The target is the bacterial copper chaperone CopZ.

Target sequence: MKITTFTAPEIECQGCASAIKKSVGAIAGVSEVQVDVDAKRVTIQHEDATPVSAITAAVEKAGFSALEA

Starting minibinder sequence: SPYDFSEAELLEIEELTNLAMRVAEEEGPGSPEAVRLIEILLEKLGIDLNLGKTIRDKRELAFGIVDKLGVSKRVKFDIKSLAQIMIAIQAN

This is the structural model for those sequences.
Amino acid sequence: MKITTFTAPEIECQGCASAIKKSVGAIAGVSEVQVDVDAKRVTIQHEDATPVSAITAAVEKAGFSALEA
Amino acid sequence: SPYDFSEAELLEIEELTNLAMRVAEEEGPGSPEAVRLIEILLEKLGIDLNLGKTIRDKRELAFGIVDKLGVSKRVKFDIKSLAQIMIAIQAN
């Protein structure tokens, strides 16, 4: 299990958080997605085999940037 | 103009926002009644999501209008959440 964390500066509401959770949560090997709306931070718990690039691609597909901390 | 709401109109916007939030929570954000209420709210605000070509464009257009409203930060936060629900539905 790995934890990936990044900042999505476009997060402004709970609806934004829900969109990210839905997009990232659909990826095989992702077990948990946490979004801190105030900090604009996304934390993903996933299997070691899950590519981080797949996670960031899903975030971009949802219309948000994935900026490394 | 959509940015010059009377005090009475702003109260209606807040009441509709509160109702849409409750229905989305109770029945699900994509439920027919939640969607209907959000559509009514966005129309009242003069927000036409179809003017945006991308998810980012739709969000900027909607959130820009919401930021100018004479309502509380809490109401703005909730309207943005409801607009994002509709943006996500259109993307699917």

All structures and binding outcomes described here are computed by a predictive model, not measured.

The first trial makes two changes in the binder's helix 4, F77I and K80R, and predicted affinity falls sharply. In the starting design, Phe77 rests against the target's Cys13, Gln14 and Val37, while Lys80 lies against Cys13 and forms a salt bridge with Glu12. The model cannot place the variant with confidence, and the effects of the two changes cannot be separated. The starting sequence remains the working design.

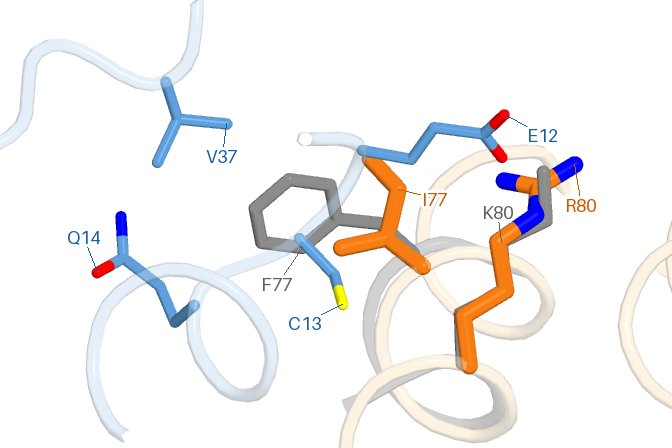
F77I and K80R beside target Glu12, Cys13, Gln14 and Val37, with old side chains in gray, new ones in orange and target residues in blue. Dashes in these pictures mark polar contacts in a single prediction; the discussion ignores those that don't recur across predictions.

A88Q, also in helix 4, raises predicted affinity. Ala88 has no consistent contact with CopZ, whereas the longer glutamine reaches Ala19 on a target helix, which probably extends the interface. Gln88 joins the working design.

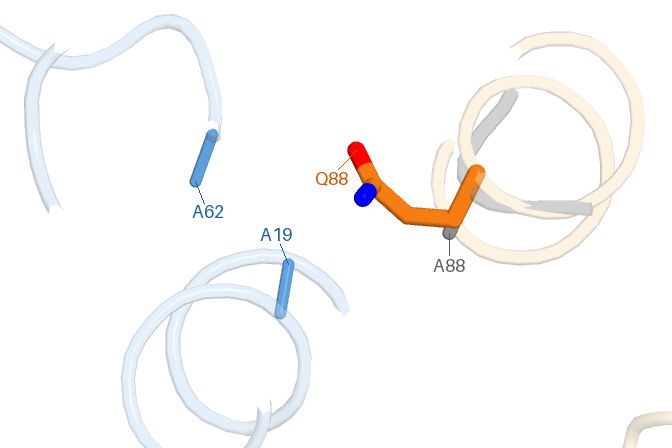
A88Q with the target's Ala19 and Ala62.

Q84L, one turn back along the helix, underperforms in silico and is dropped. Leucine touches the target's Gly15 and Cys16 just as glutamine does. Elsewhere, though, binder Ile55 loses contact with target Ala62 and Gly63, and binder Arg56 loses its hydrogen bond to the backbone of target Phe64. The branched side chain may shift the binder enough to loosen helix 3.

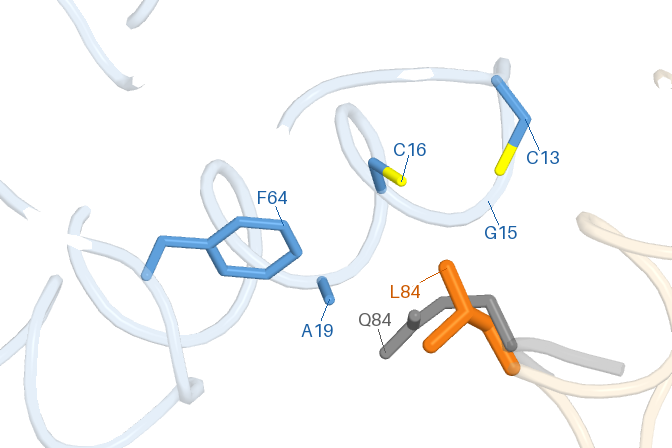
Q84L near target Gly15, Cys16, Ala19 and Phe64.

F77Y leaves predicted affinity about where it was. Tyrosine stays against the target's Cys13 and Gln14 and adds a hydrogen bond to the Gln14 backbone, but gives up Val37. Gain and loss may cancel, and the working design keeps Phe77.

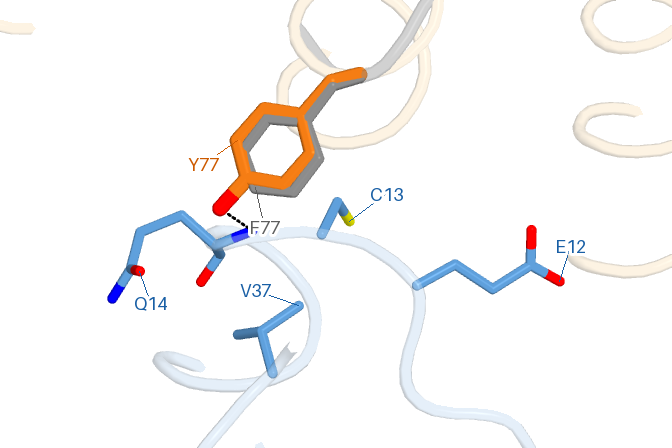
F77Y alongside Cys13, Gln14 and Val37 of the target.

F63M, in helix 3, is predicted to destabilize the complex. The Phe63 ring covers the target's Glu12, Cys13 and Cys16, while methionine only grazes the first two. A slim, flexible chain seems a poor substitute for a broad aromatic face here, so Phe63 stays.

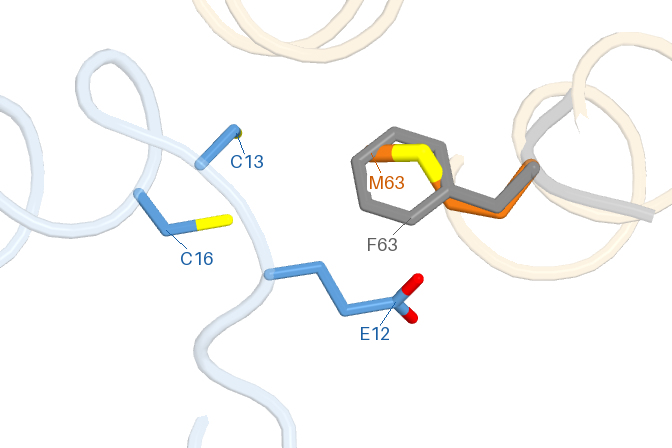
F63M with target Glu12, Cys13 and Cys16.

The next trial combines G30E, in a binder loop, with F77S, and it outperforms the working design in silico. Where glycine made no lasting contact, Glu30 forms a salt bridge with the target's Lys22. Ser77 gives up the ring's packing and merely brushes target Glu12 and Cys13. The benefit could come from the charge pair, the smaller side chain or both, and the two changes are carried forward together.

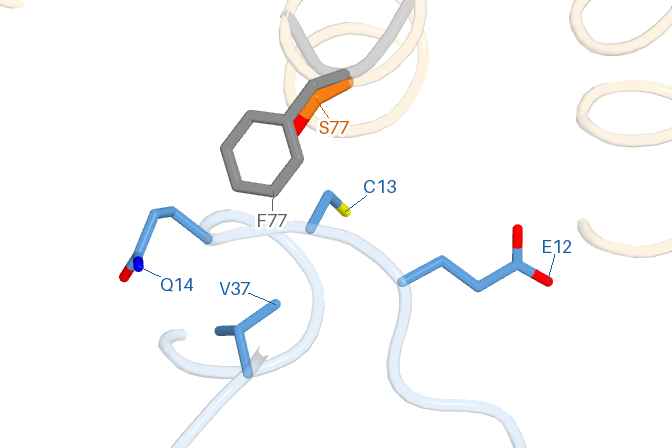
F77S near the target's Glu12, Cys13, Gln14 and Val37.

With R56Q, in helix 3, predicted affinity is lower. Arg56 forms salt bridges with the target's Glu10 and Glu60, lies against Gly63 and Phe64, and hydrogen-bonds to Ser65 and the Phe64 backbone. Glutamine sustains none of this, presumably because it lacks both the charge and the reach for this acidic patch. Arg56 is retained.

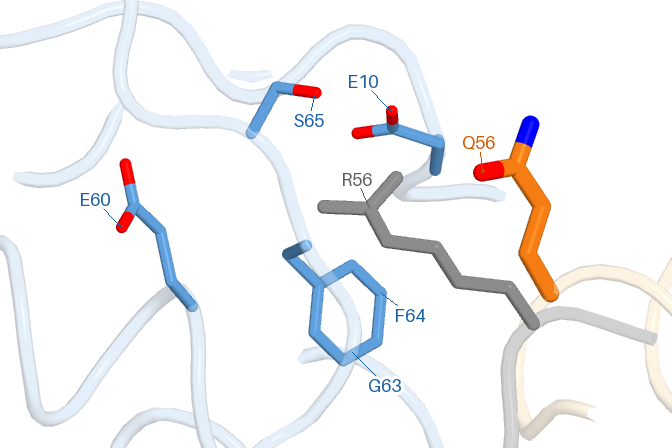
R56Q among target Glu10, Glu60, Gly63, Phe64 and Ser65.

R59H in helix 3, together with S77L, makes the design far less likely to bind, by the model. Arg59 normally lies against the target's Glu10 and Phe64 and donates a hydrogen bond to the Gly63 backbone, while Ser77 hardly meets CopZ. The variant has no reliable modelled position. Losing the arginine is a plausible cause, but this trial does not isolate it, and neither change is kept.

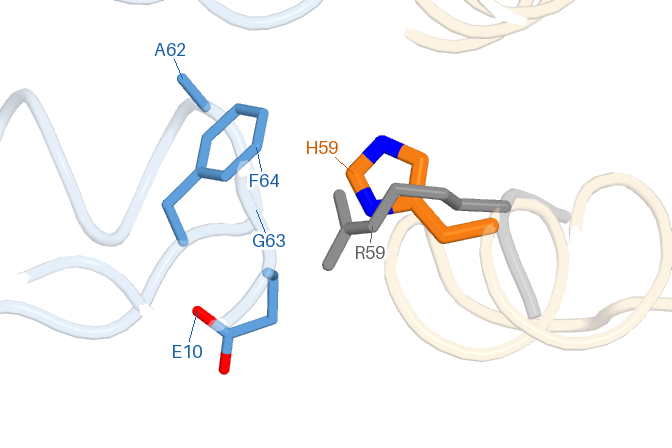
R59H with Glu10, Ala62, Gly63 and Phe64 of the target.

S81H, in helix 4, brings a large fall in predicted affinity. Ser81 sits against the target's Cys13 and hydrogen-bonds to the backbone of Gln14 and Gly15. Histidine still touches Gln14 and Gly15 but loses those bonds and the Cys13 contact. Its ring is probably too bulky for so close an approach to the main chain, and serine stays.

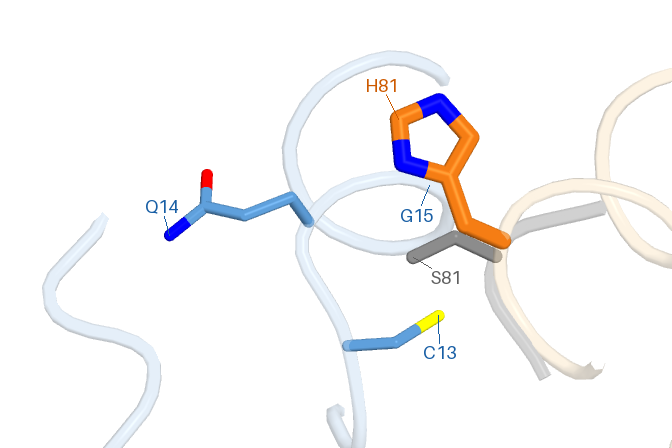
S81H beside target Cys13, Gln14 and Gly15.

G70D makes no appreciable difference to predicted affinity. Neither glycine nor aspartate engages the target from this binder loop, so the added charge apparently has nothing to act on. The change is not adopted.

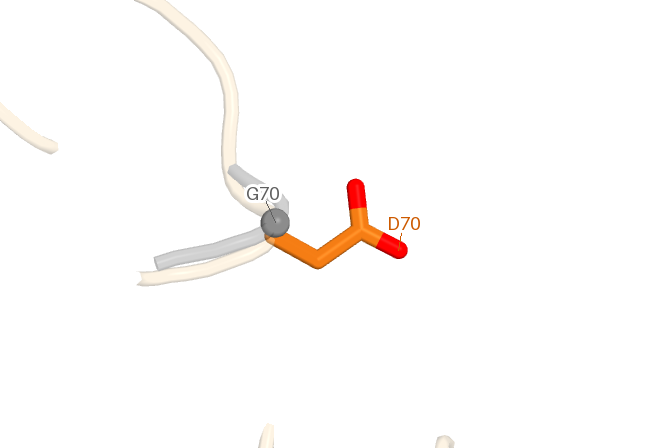
G70D, with no target residue near enough to be drawn.

R59Q is predicted to destabilize the complex severely. Glutamine only skims the target's Ala62, Gly63 and Phe64, without arginine's packing or backbone hydrogen bond. Binder Arg56 picks up a bond to the backbone of target Gly63, but this evidently does not compensate. Tested alone, Arg59 appears to be an anchor, and it remains.

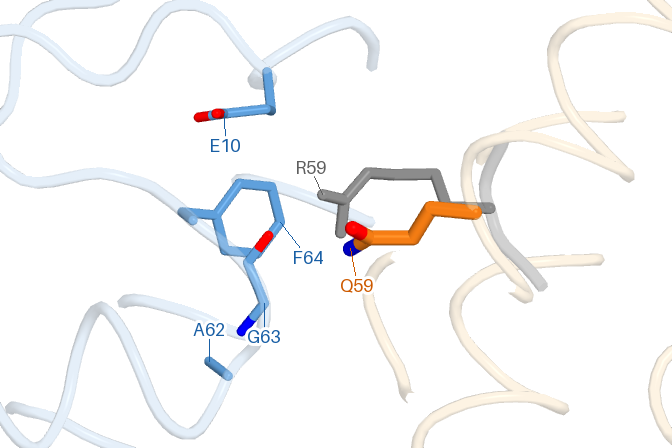
R59Q near the target's Glu10, Ala62, Gly63 and Phe64.

With I55N, in helix 3, predicted affinity rises. Isoleucine leans on the target's Ala62 and Gly63, whereas asparagine hydrogen-bonds to the backbone of target Lys61. Backbone carbonyls near the end of a helix are often free to accept such a bond, which may explain why a small amide suits this spot. Asn55 enters the working design.

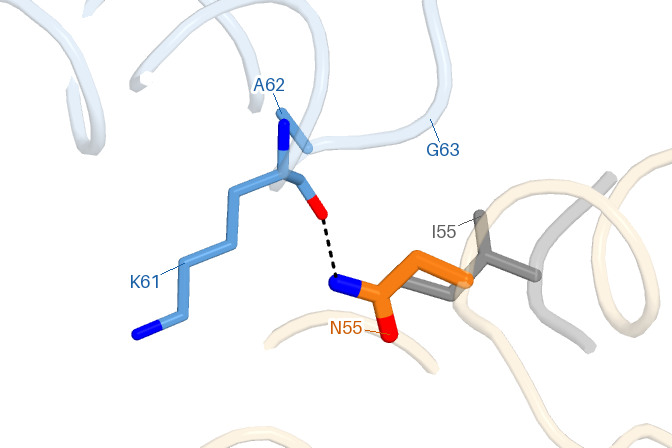
I55N with target Lys61, Ala62 and Gly63.

R56K underperforms in silico and is set aside. Lysine keeps contact with the target's Gly63 but loses the salt bridges to Glu10 and Glu60 and the hydrogen bond to Ser65. Positive charge alone therefore seems insufficient. Arginine's longer reach and branched guanidinium group are probably what let it serve these partners at once.

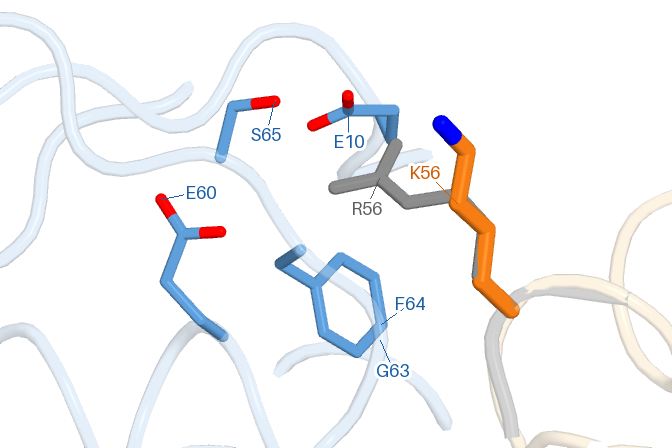
R56K alongside the target's Glu10, Glu60, Gly63 and Ser65.

S81K gives a much lower predicted affinity. In the working design, Ser81 touches the target's Cys13 and bonds to the Gly15 backbone; with lysine, the model finds no dependable arrangement of the complex. As with histidine, lack of room is the likely reason, and Ser81 is kept.

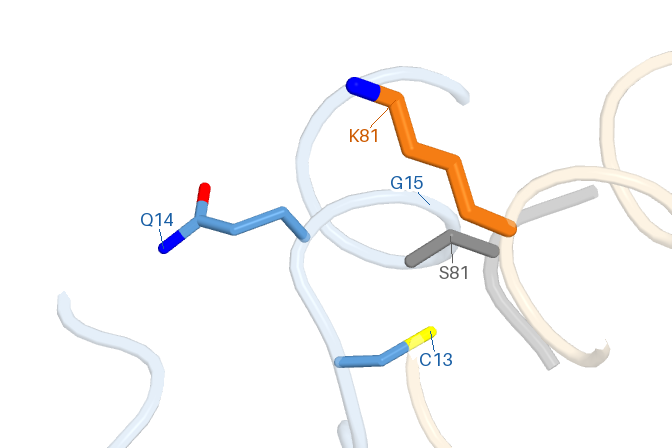
S81K next to Cys13, Gln14 and Gly15 of the target.

E30F performs about as well as the working design in silico. The salt bridge to the target's Lys22 gives way to a glancing contact, so that charge pair seems to contribute little in this background. This cautions against crediting Glu30 alone for the earlier gain from G30E with F77S. Glu30 stays, since phenylalanine offers no advantage.

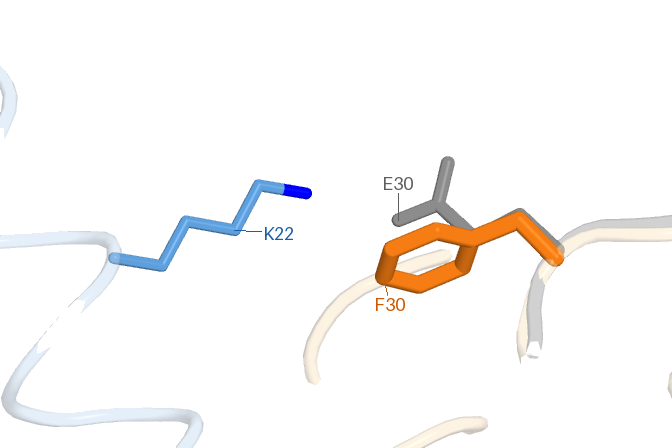
E30F with the target's Lys22.

When E30W is paired with R59F, predicted affinity falls steeply. The changes remove the side chain that pairs with target Lys22 and the one that engages target Glu10, Gly63 and Phe64, and the variant's placement is too uncertain to read new contacts. The single changes at these positions point toward the loss of Arg59, though tryptophan may contribute. Both are discarded.

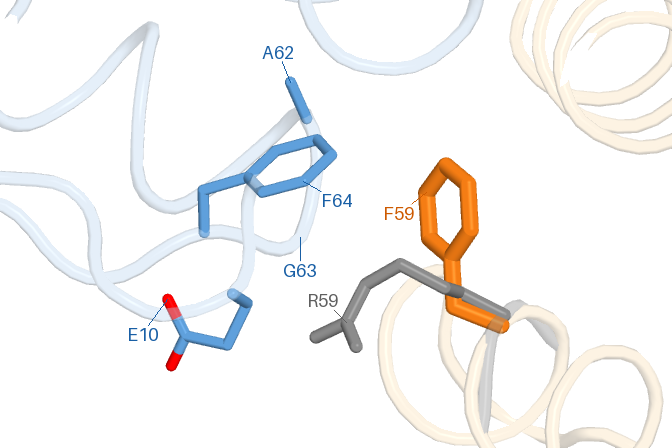
R59F, with the variant laid onto the earlier design's pose, near target Glu10, Ala62, Gly63 and Phe64.

R59G with F63W, both in helix 3, leaves the design much less likely to bind, by the model, and no trustworthy complex emerges. Glycine removes the side chain that lies against the target's Glu10 and Phe64 and may weaken the helix, while tryptophan puts a larger ring at the position facing the target's cysteines. Tryptophan cannot be judged separately here, and the working design is unchanged.

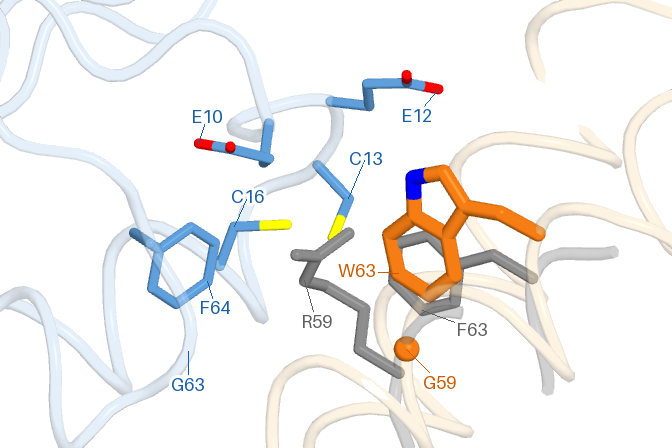
R59G and F63W with target Glu10, Glu12, Cys13, Cys16, Gly63 and Phe64.

Q84M is predicted to stabilize the complex and is kept. In the current working design Gln84 contacts only the target's Gly15, while methionine also reaches Cys16 and Phe64. Leucine lowered predicted affinity here in an earlier background, so hydrophobicity alone is an unlikely explanation. Methionine is unbranched and flexible like glutamine, which may let its nonpolar end settle against these residues without displacing the binder.

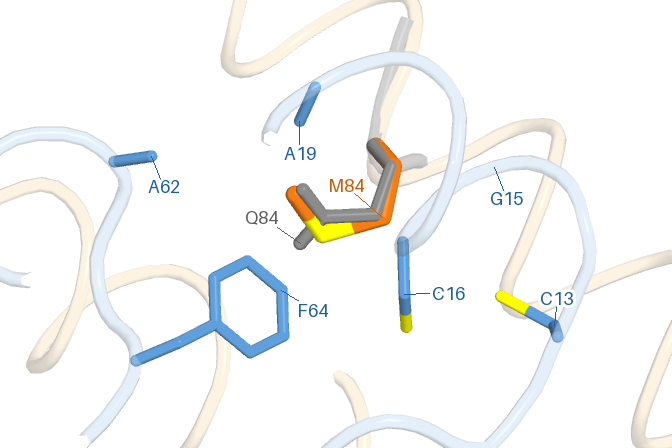
Q84M among the target's Gly15, Cys16, Ala19 and Phe64.

The best design overall carries G30E, I55N, F77S, Q84M and A88Q. Its predicted affinity is far higher than that of the starting design, and its interface is modelled with confidence.

Final sequence: SPYDFSEAELLEIEELTNLAMRVAEEEGPESPEAVRLIEILLEKLGIDLNLGKTNRDKRELAFGIVDKLGVSKRVKSDIKSLAMIMIQIQAN

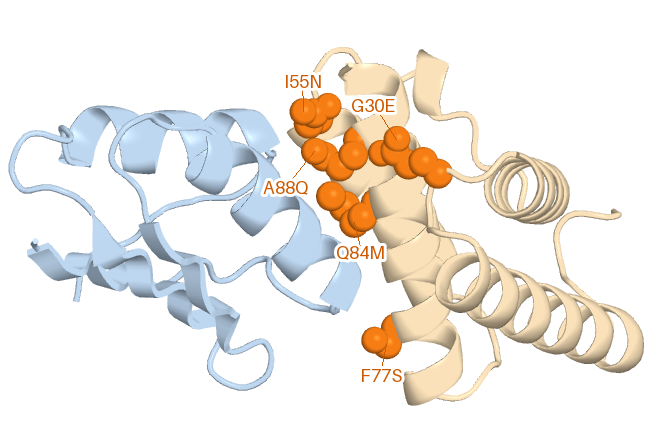
The whole final complex, with CopZ in pale blue, the binder in pale orange and side chains that differ from the start as orange spheres.

Against CopZ, the predictions favor a binder whose helices 3 and 4 cover the target from Glu10 to Ala19 and from Glu60 to Ser65. Helix 3 does best with arginine at 56, bridging target Glu10 and Glu60, and arginine at 59, against target Phe64 and bonded to the Gly63 backbone. Phenylalanine is preferred at binder position 63, over target Glu12 and Cys16, and asparagine at 55, where it bonds to the backbone of target Lys61.

On helix 4, the model favors a small hydrogen-bonding serine at 81 beside target Gly15, a flexible, nonpolar methionine at 84 reaching target Cys16 and Phe64, and glutamine at 88 against target Ala19. Binder Lys80 pairs with target Glu12 but is never varied alone, and binder Asp67 remains near that same glutamate, a possible repulsion that is untested. Binder positions 30 and 70 look more forgiving, and 77 does not appear to need a ring. The changes to avoid, by these predictions, are replacing either arginine (even with lysine at 56), adding bulk at 81, trading the ring at 63 for methionine, and placing a branched leucine at 84.